Interviewer: What is the target?

Designer: A Roadblock/LAMTOR2 domain-containing protein from an unclassified Symploca, possibly just one domain of it. All structures and binding effects here come from computation, not measurement.

Interviewer: The target sequence is: MDLERIKETLQEFVDRKNGIQGFALVGKGGVLITKPPIGNWNQNTVGLIAGIMAQLTTHIGERLKWDSAQDIYVESKDGYIMRVACSSHMFLLVKASNMTNQGLLEVAIAPIVEEIQAEINARSSINKEARNNNGGNDSQQPQGRY

The starting 85-residue minibinder is: DSPAFKVLYKSEDKELEFAVFDDGTYYLKIRDPDGEREFAKFRVDPKTSSDELPKDLKAILKAALALLLKVAFNDDDDSVNVAAR

Modelled complex:
């Protein structure tokens, strides 16, 4: 189960108590994928943040004529909120305390982002019933295993 | 004198950095190596021509980011005092 593996990985990172307080994986339009969100925030809060972030990235991209799949790092005296692109359609939201910093956060989440990207690239695994319906499941690839 | 909040928006080799201070002043820096972009002045004077392109971005960024931080770090609807920083 790709989504459950991702949730477990995200929970492990929150449990390390290195300043990361929460995660949420969101899809196109800010739709929450990880339900409930991981860590110290609730679904309503995550939904509002995802919506605001999506509109913010759209506006910036349209005004500046930039591509849409982008990263946003917000820093305040109360902590950090980040949106990191995992694909053109899927983004990781991160909430962190002010006990860390931007550089440490980027280093910490890189492995998580890579794992999520690998799960996305194994899209055939996510859609394995759609892929399997014709030839069975004997064509699994050694490199692209899910 | 430190900003109330700061955002870094990254797209490939392009960057936008926006910071808002408690007195409502801001700076907006844009780096776009592939396209020509004016580099916004540090702490735009309210009396300069900040009413053009930066004003649109400032209004959207300030409002959206203030609301985002309120939602994220004030679990209640009572973040108005916090958002005033």
């Amino acid at each position: 189960m790709d989504l459950e593996r991702i949730k477990e990985t995200l929970q492990e990172f929150v449990d390390r108590k290195n300043g990361i307080q929460g995660f949420a994986l969101v899809g196109k339009g800010g739709v929450l994928i990880t339900k409930p969100p991981i860590g110290n925030w609730n679904q309503n809060t995550v939904g509002l943040i995802a919506g605001i972030m999506a509109q913010l990235t759209t506006h910036i991209g349209e005004r500046l004529k930039w591509d849409s799949a982008q990263d946003i790092y917000v820093e305040s005296k109360d902590g950090y909120i980040m949106r990191v692109a995992c694909s053109s359609h899927m983004f990781l939201l991160v909430k962190a305390s002010n006990m860390t910093n931007q550089g440490l956060l980027e280093v910490a989440i890189a492995p998580i982002v890579e794992e999520i990207q690998a799960e996305i690239n194994a899209r055939s695994s996510i859609n394995k019933e759609a892929r399997n319906n014709n030839g069975g499941n004997d064509s699994q690839q050694p490199q692209g295993r899910y | 004198d430190s900003p109330a909040f700061k955002v870094l928006y990254k797209s490939e080799d392009k960057e936008l950095e926006f910071a808002v201070f408690d007195d409502g002043t801001y700076y907006l820096k844009i780096r776009d190596p592939d396209g020509e972009r004016e580099f916004a002045k540090f702490r735009v004077d309210p009396k300069t021509s900040s009413d053009e392109l930066p004003k649109d971005l400032k209004a959207i960024l300030k409002a959206a980011l203030a609301l985002l931080l309120k939602v994220a770090f004030n679990d209640d609807d009572d973040s108005v005092n916090v958002a005033a920083r």

Where does it sit?

Designer: The binder's first strand pairs with the target strand containing Asp71, Tyr73 and Glu75. Its first helix covers a hydrophobic surface including target Ile52, Leu56, Val74 and Ile81, and several binder residues gather around target Trp66. Each variant is compared with the parent, the best design so far.

Interviewer: What does V7Y+L68R do?

Designer: Binder Val7, in the first strand, touches target Val74, while helical Leu68 meets Ile52, Met53 and Ile81. Computed binding goes down. Tyr7 still reaches Val74, but Arg68 finds no stable partner and the binder shifts. A charge probably suits that hydrophobic patch poorly, though either edit could be responsible.

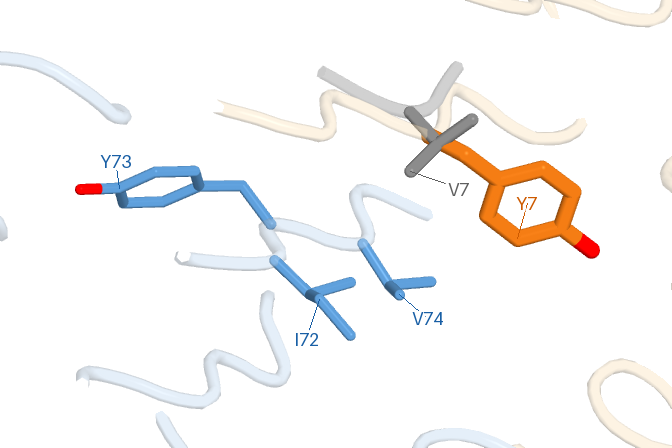
V7Y near target Ile72, Tyr73 and Val74, with the old side chain gray, the new one orange and target residues blue. Only one of the repeated predictions is pictured each time, with dashes for its possible hydrogen bonds; some don't hold up in repeat predictions, and the text doesn't count them.

Interviewer: And L16E?

Designer: Leu16, in the binder's second strand, rests against target Trp66. The edit is predicted to be strongly deleterious, leaving no reliable binding arrangement. Burying a carboxylate beside that ring is probably costly.

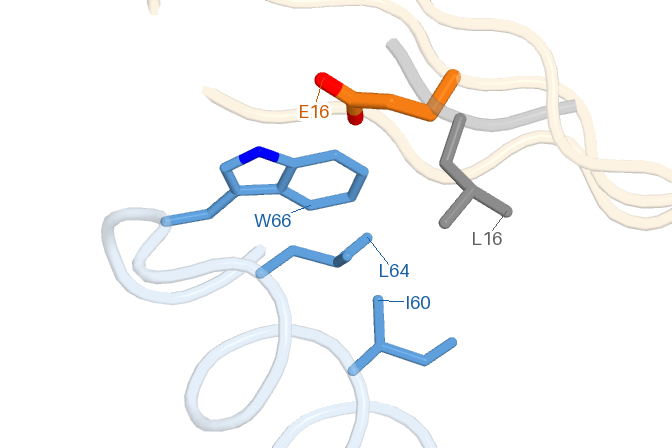
L16E near target Ile60, Leu64 and Trp66.

Interviewer: What about Y9K?

Designer: Binder Tyr9, in the first strand, contacts target Thr57, Ile60, Trp66, Gln70 and Ile72. Computed binding falls sharply, and the binder cannot be placed with confidence. Lysine likely brings a charge into a largely nonpolar pocket.

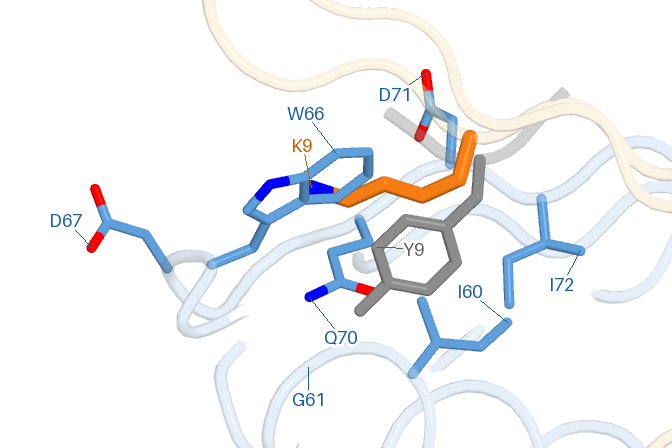
Y9K near target Ile60, Trp66, Gln70 and Ile72.

Interviewer: How does K10R+R37I fare?

Designer: Binder Lys10 hydrogen-bonds to target Asp71, backbone to backbone, and leans on Tyr73. Arg37, in a binder loop, has no lasting contact. The pair is predicted to be highly deleterious, with no dependable pose. The original contacts don't explain why.

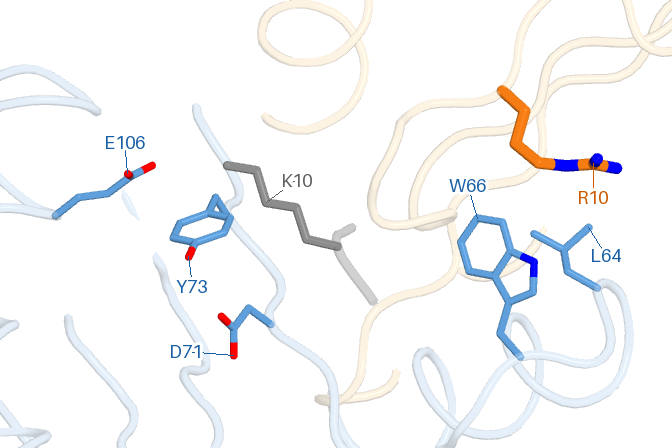
K10R overlaid on the parent's pose, near target Asp71 and Tyr73.

Interviewer: What happens with L69R?

Designer: Leu69, on the binder's first helix, touches target Val74 and Ser76. The edit is predicted to be neutral. Arg69 lies near the like-charged target Lys77, and the binder loses its contacts with Lys95, while its Phe73 picks up Ser76. The position may be exposed enough to tolerate a charge.

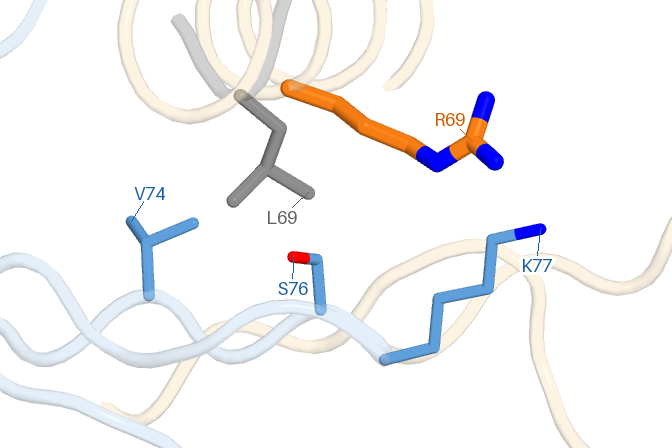
L69R near target Val74, Ser76 and Lys77.

Interviewer: And R37Q+L69F?

Designer: This replaces the same two binder residues, the unengaged Arg37 and Leu69 beside target Val74 and Ser76. Computed binding hardly moves. Phe69 additionally reaches Glu75, Tyr80 and Ile81, but binder Val71 loses target Ile49. A wider footprint need not improve the prediction.

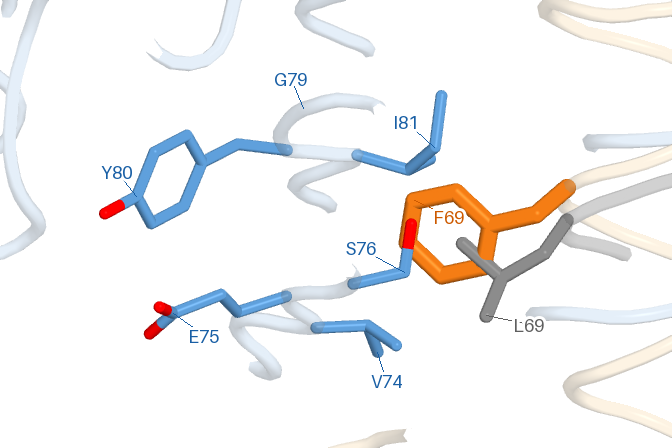
L69F near target Val74, Ser76, Tyr80 and Ile81.

Interviewer: What comes of F5Y+D32N?

Designer: Binder Phe5, in the first strand, lies against target Ser76, and loop residue Asp32 hydrogen-bonds to target Trp66. Computed binding drops steeply, and no convincing complex emerges. Asparagine may accept that bond less well, or the added hydroxyl may fit badly.

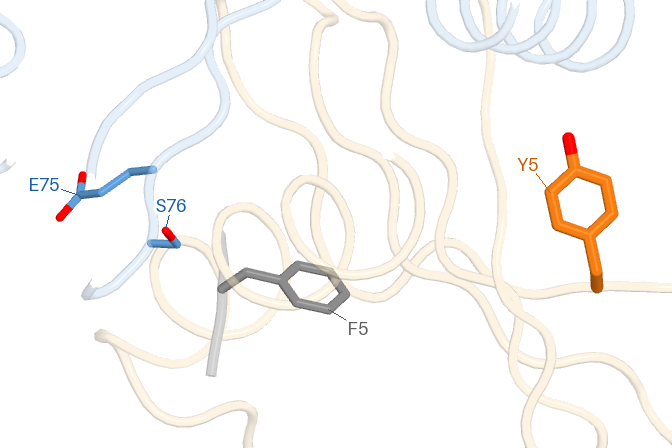
F5Y overlaid on the parent's pose, near target Glu75 and Ser76.

Interviewer: How about K10R+L69M?

Designer: Binder Lys10 meets target Asp71 and Tyr73, and Leu69 meets Val74 and Ser76. This is predicted to be severely deleterious, with the binder's placement uncertain. Both variants containing K10R lose their pose, while position 69 tolerates other residues, so suspicion falls on Arg10, though it is never tested alone.

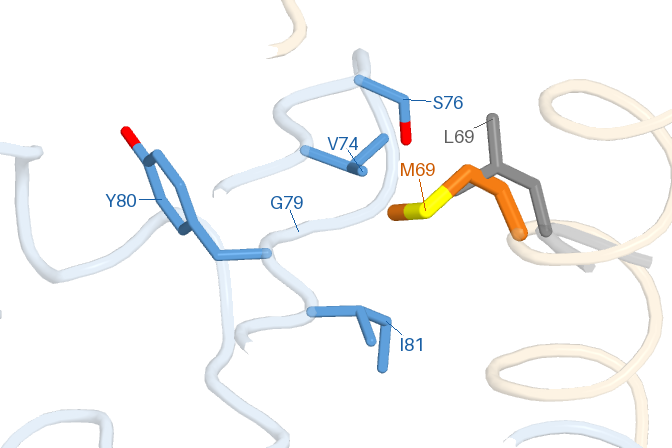
L69M near target Val74, Ser76 and Ile81.

Interviewer: What does K6T+L68V do?

Designer: Binder Lys6 pairs with the backbone of target Glu75, and Leu68 sits against Ile52, Met53 and Ile81. Computed binding goes up, making this the parent. Thr6 keeps the pairing, Val68 trades Met53 for Ile49, and binder Asp75 gains a hydrogen bond to target Thr45, though binder Leu16 and Ile30 ease off Trp66. Threonine's preference for strands or valine's compactness could be helping.

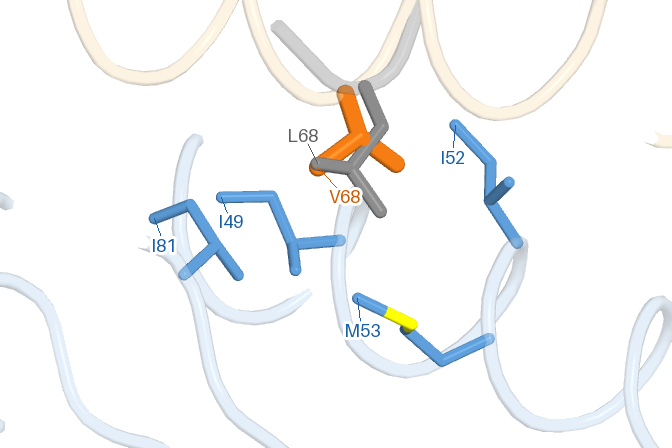
L68V near target Ile49, Ile52, Met53 and Ile81.

Interviewer: And R31Q+R37K?

Designer: Binder Arg31, in the third strand, only grazes target Trp66, and Arg37 brushes Leu64. The pair is predicted to be neutral. Gln31 remains marginal and Lys37 has no regular partner, so both positions seem peripheral.

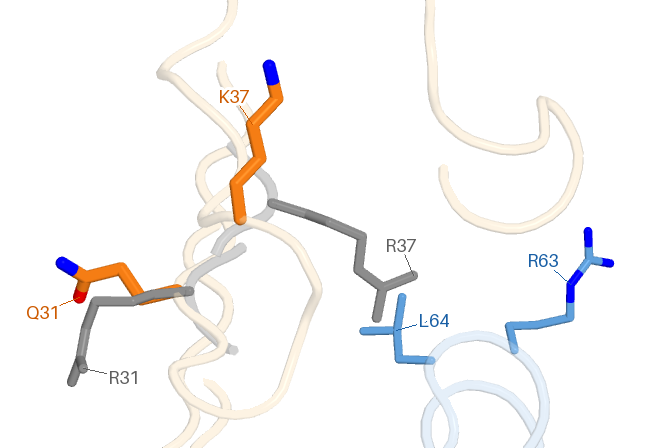
R31Q+R37K near target Arg63 and Leu64.

Interviewer: What about R37N+V71M?

Designer: Binder Arg37 skims target Leu64, while Val71, on the first helix, contacts Thr45 and Leu48. Computed binding stays about level. Asn37 makes no lasting contact, and Met71 touches Leu48 and Ile49, apparently exchanging one adequate hydrophobic fit for another.

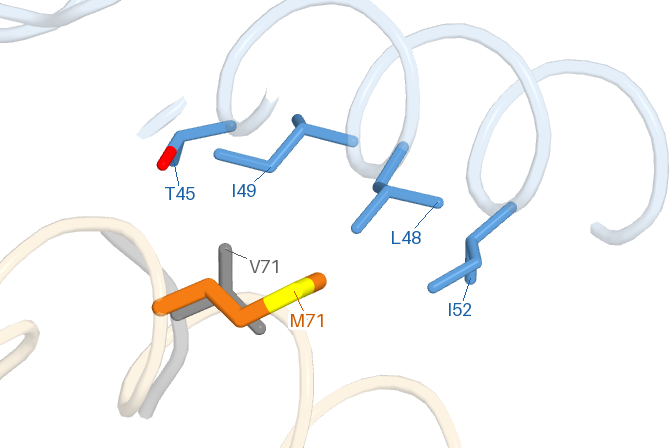
V71M near target Thr45, Leu48 and Ile49.

Interviewer: How does D56E fare?

Designer: Asp56, on the binder's first helix, forms a salt bridge with target Arg63. The edit is predicted to be beneficial and joins the parent. Glu56 keeps the bridge and adds a hydrogen bond to target His59. Its extra methylene probably lets it reach both.

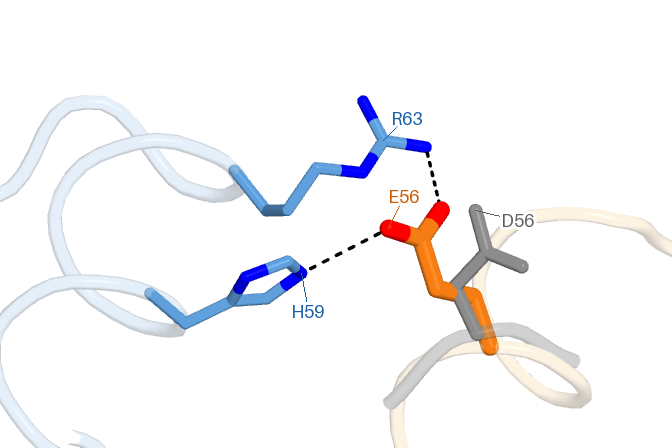
D56E near target His59 and Arg63.

Interviewer: What happens with A4G+E17M?

Designer: Binder Ala4, in the first strand, lightly touches target Ser76 and Lys77, and Glu17, in the second, has no steady partner. Computed binding goes down. Contacts at both positions are unchanged and offer no explanation, although glycine may loosen the strand.

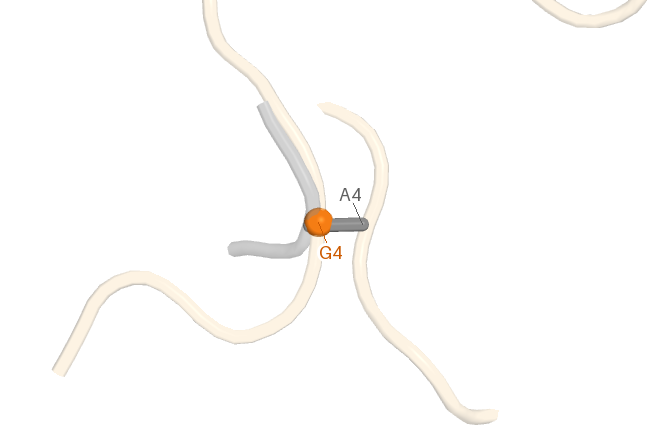
A4G, with no target residue close enough to draw.

Interviewer: And Y9V+V80A?

Designer: In this parent, binder Tyr9 hydrogen-bonds to the backbone of target Thr57 and contacts Ile60, Trp66, Gln70 and Ile72. Val80, on the binder's second helix, doesn't engage the target. The pair is predicted to be beneficial, so both edits carry forward. Val9 retains Ile60, Gln70 and Ile72, Ala80 stays unengaged, and binder Ser11 gains a hydrogen bond to the backbone of target Ala69. A smaller nonpolar residue may let the strand settle better, though V80A could contribute.

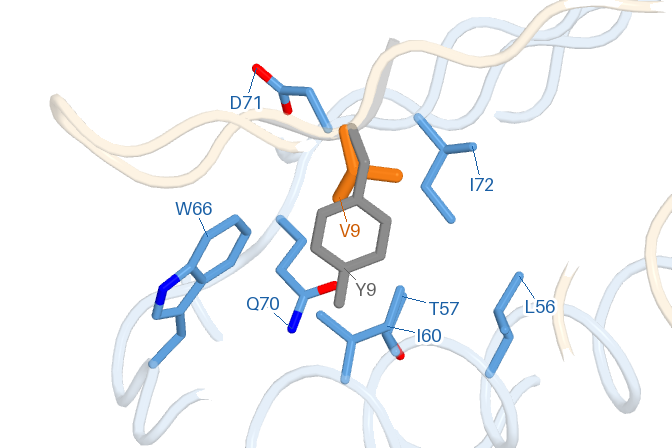
Y9V near target Thr57, Ile60, Trp66, Gln70 and Ile72.

Interviewer: What does V7F+A83V do?

Designer: Binder Val7 touches target Val74, while Ala83, on the second helix, has no regular contact. Computed binding goes down a long way. Phe7 also reaches Leu56 and Ile72, but binder Ser11 and Glu12 lose their hydrogen bonds to target Ser68, and Glu12 approaches the negative Asp67. The ring may displace the strand, though its effect isn't isolated.

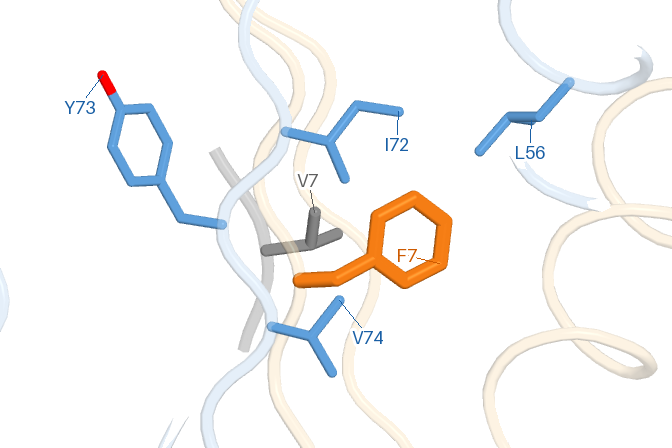
V7F near target Leu56, Ile72 and Val74.

Interviewer: How about I60R?

Designer: Ile60, on the binder's first helix, now only brushes target Leu56 and His59. The edit is predicted to be neutral. Arg60 lies against His59, probably with its charge toward solvent.

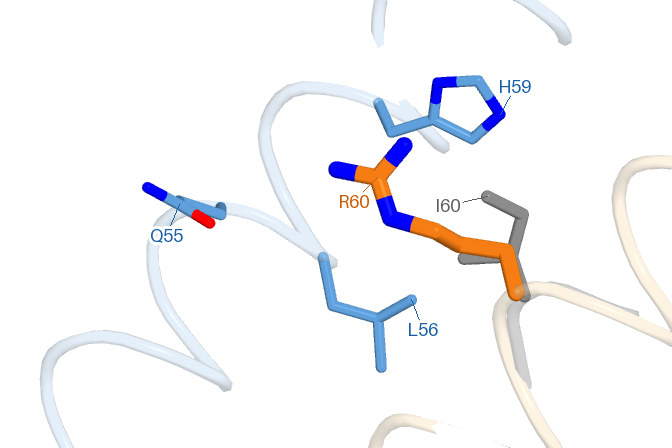
I60R near target Gln55, Leu56 and His59.

Interviewer: And V7I+L16D?

Designer: Binder Val7 meets target Val74, and Leu16 now just grazes Leu64 and Trp66. The pair is predicted to be strongly deleterious, with no trustworthy pose. The resemblance to L16E points to Asp16, which might also disrupt the binder's own core, but Ile7 may share the blame.

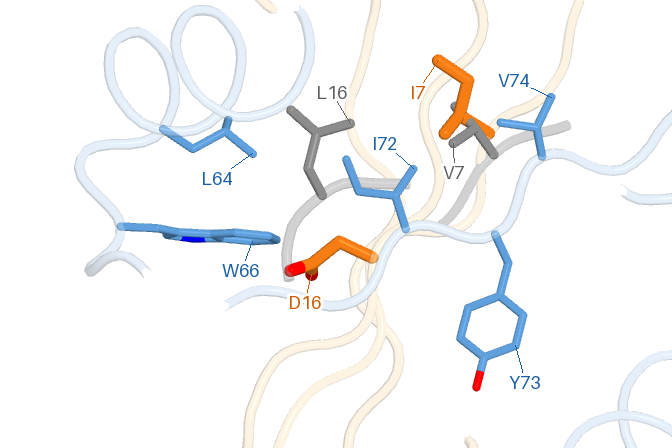
V7I+L16D near target Leu64, Trp66 and Val74.

Interviewer: Which design comes out best?

Designer: The one carrying K6T+Y9V+D56E+L68V+V80A, with a confidently modelled interface and far better computed binding than the start. Its sequence is: DSPAFTVLVKSEDKELEFAVFDDGTYYLKIRDPDGEREFAKFRVDPKTSSDELPKELKAILKAALALVLKVAFNDDDDSANVAAR

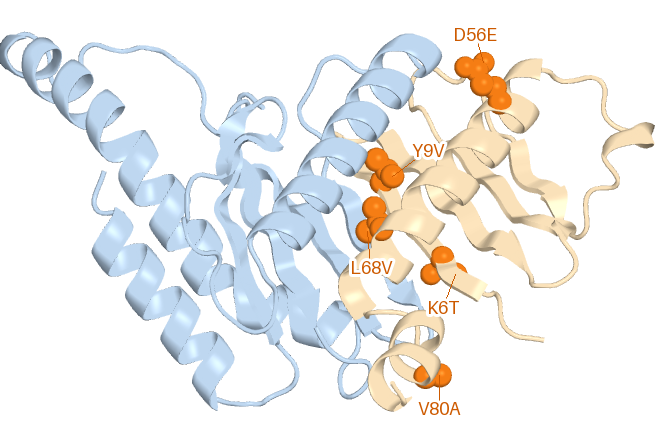
The final complex, with the target pale blue, the binder pale orange and side chains that differ from the start as orange spheres.

Interviewer: What does this target want from a binder?

Designer: The predictions favor a strand whose positions 6, 8 and 10 pair with target Glu75, Tyr73 and Asp71, with compact valines at 7 and 9. Binder Ser11 and Glu12 then hydrogen-bond to the target loop around Ser68. On the helix, they favor glutamate at 56 for target Arg63, and nonpolar residues at 65, 68 and 71 to 73, covering the surface from Ile49 to Ile81. Binder positions 60 and 69 are more forgiving.

They disfavor lysine at binder position 9 and acids at 16. On the less certain evidence of paired edits, they also argue against aromatics at 7, arginine at 10 or 68, and the combinations F5Y+D32N and A4G+E17M.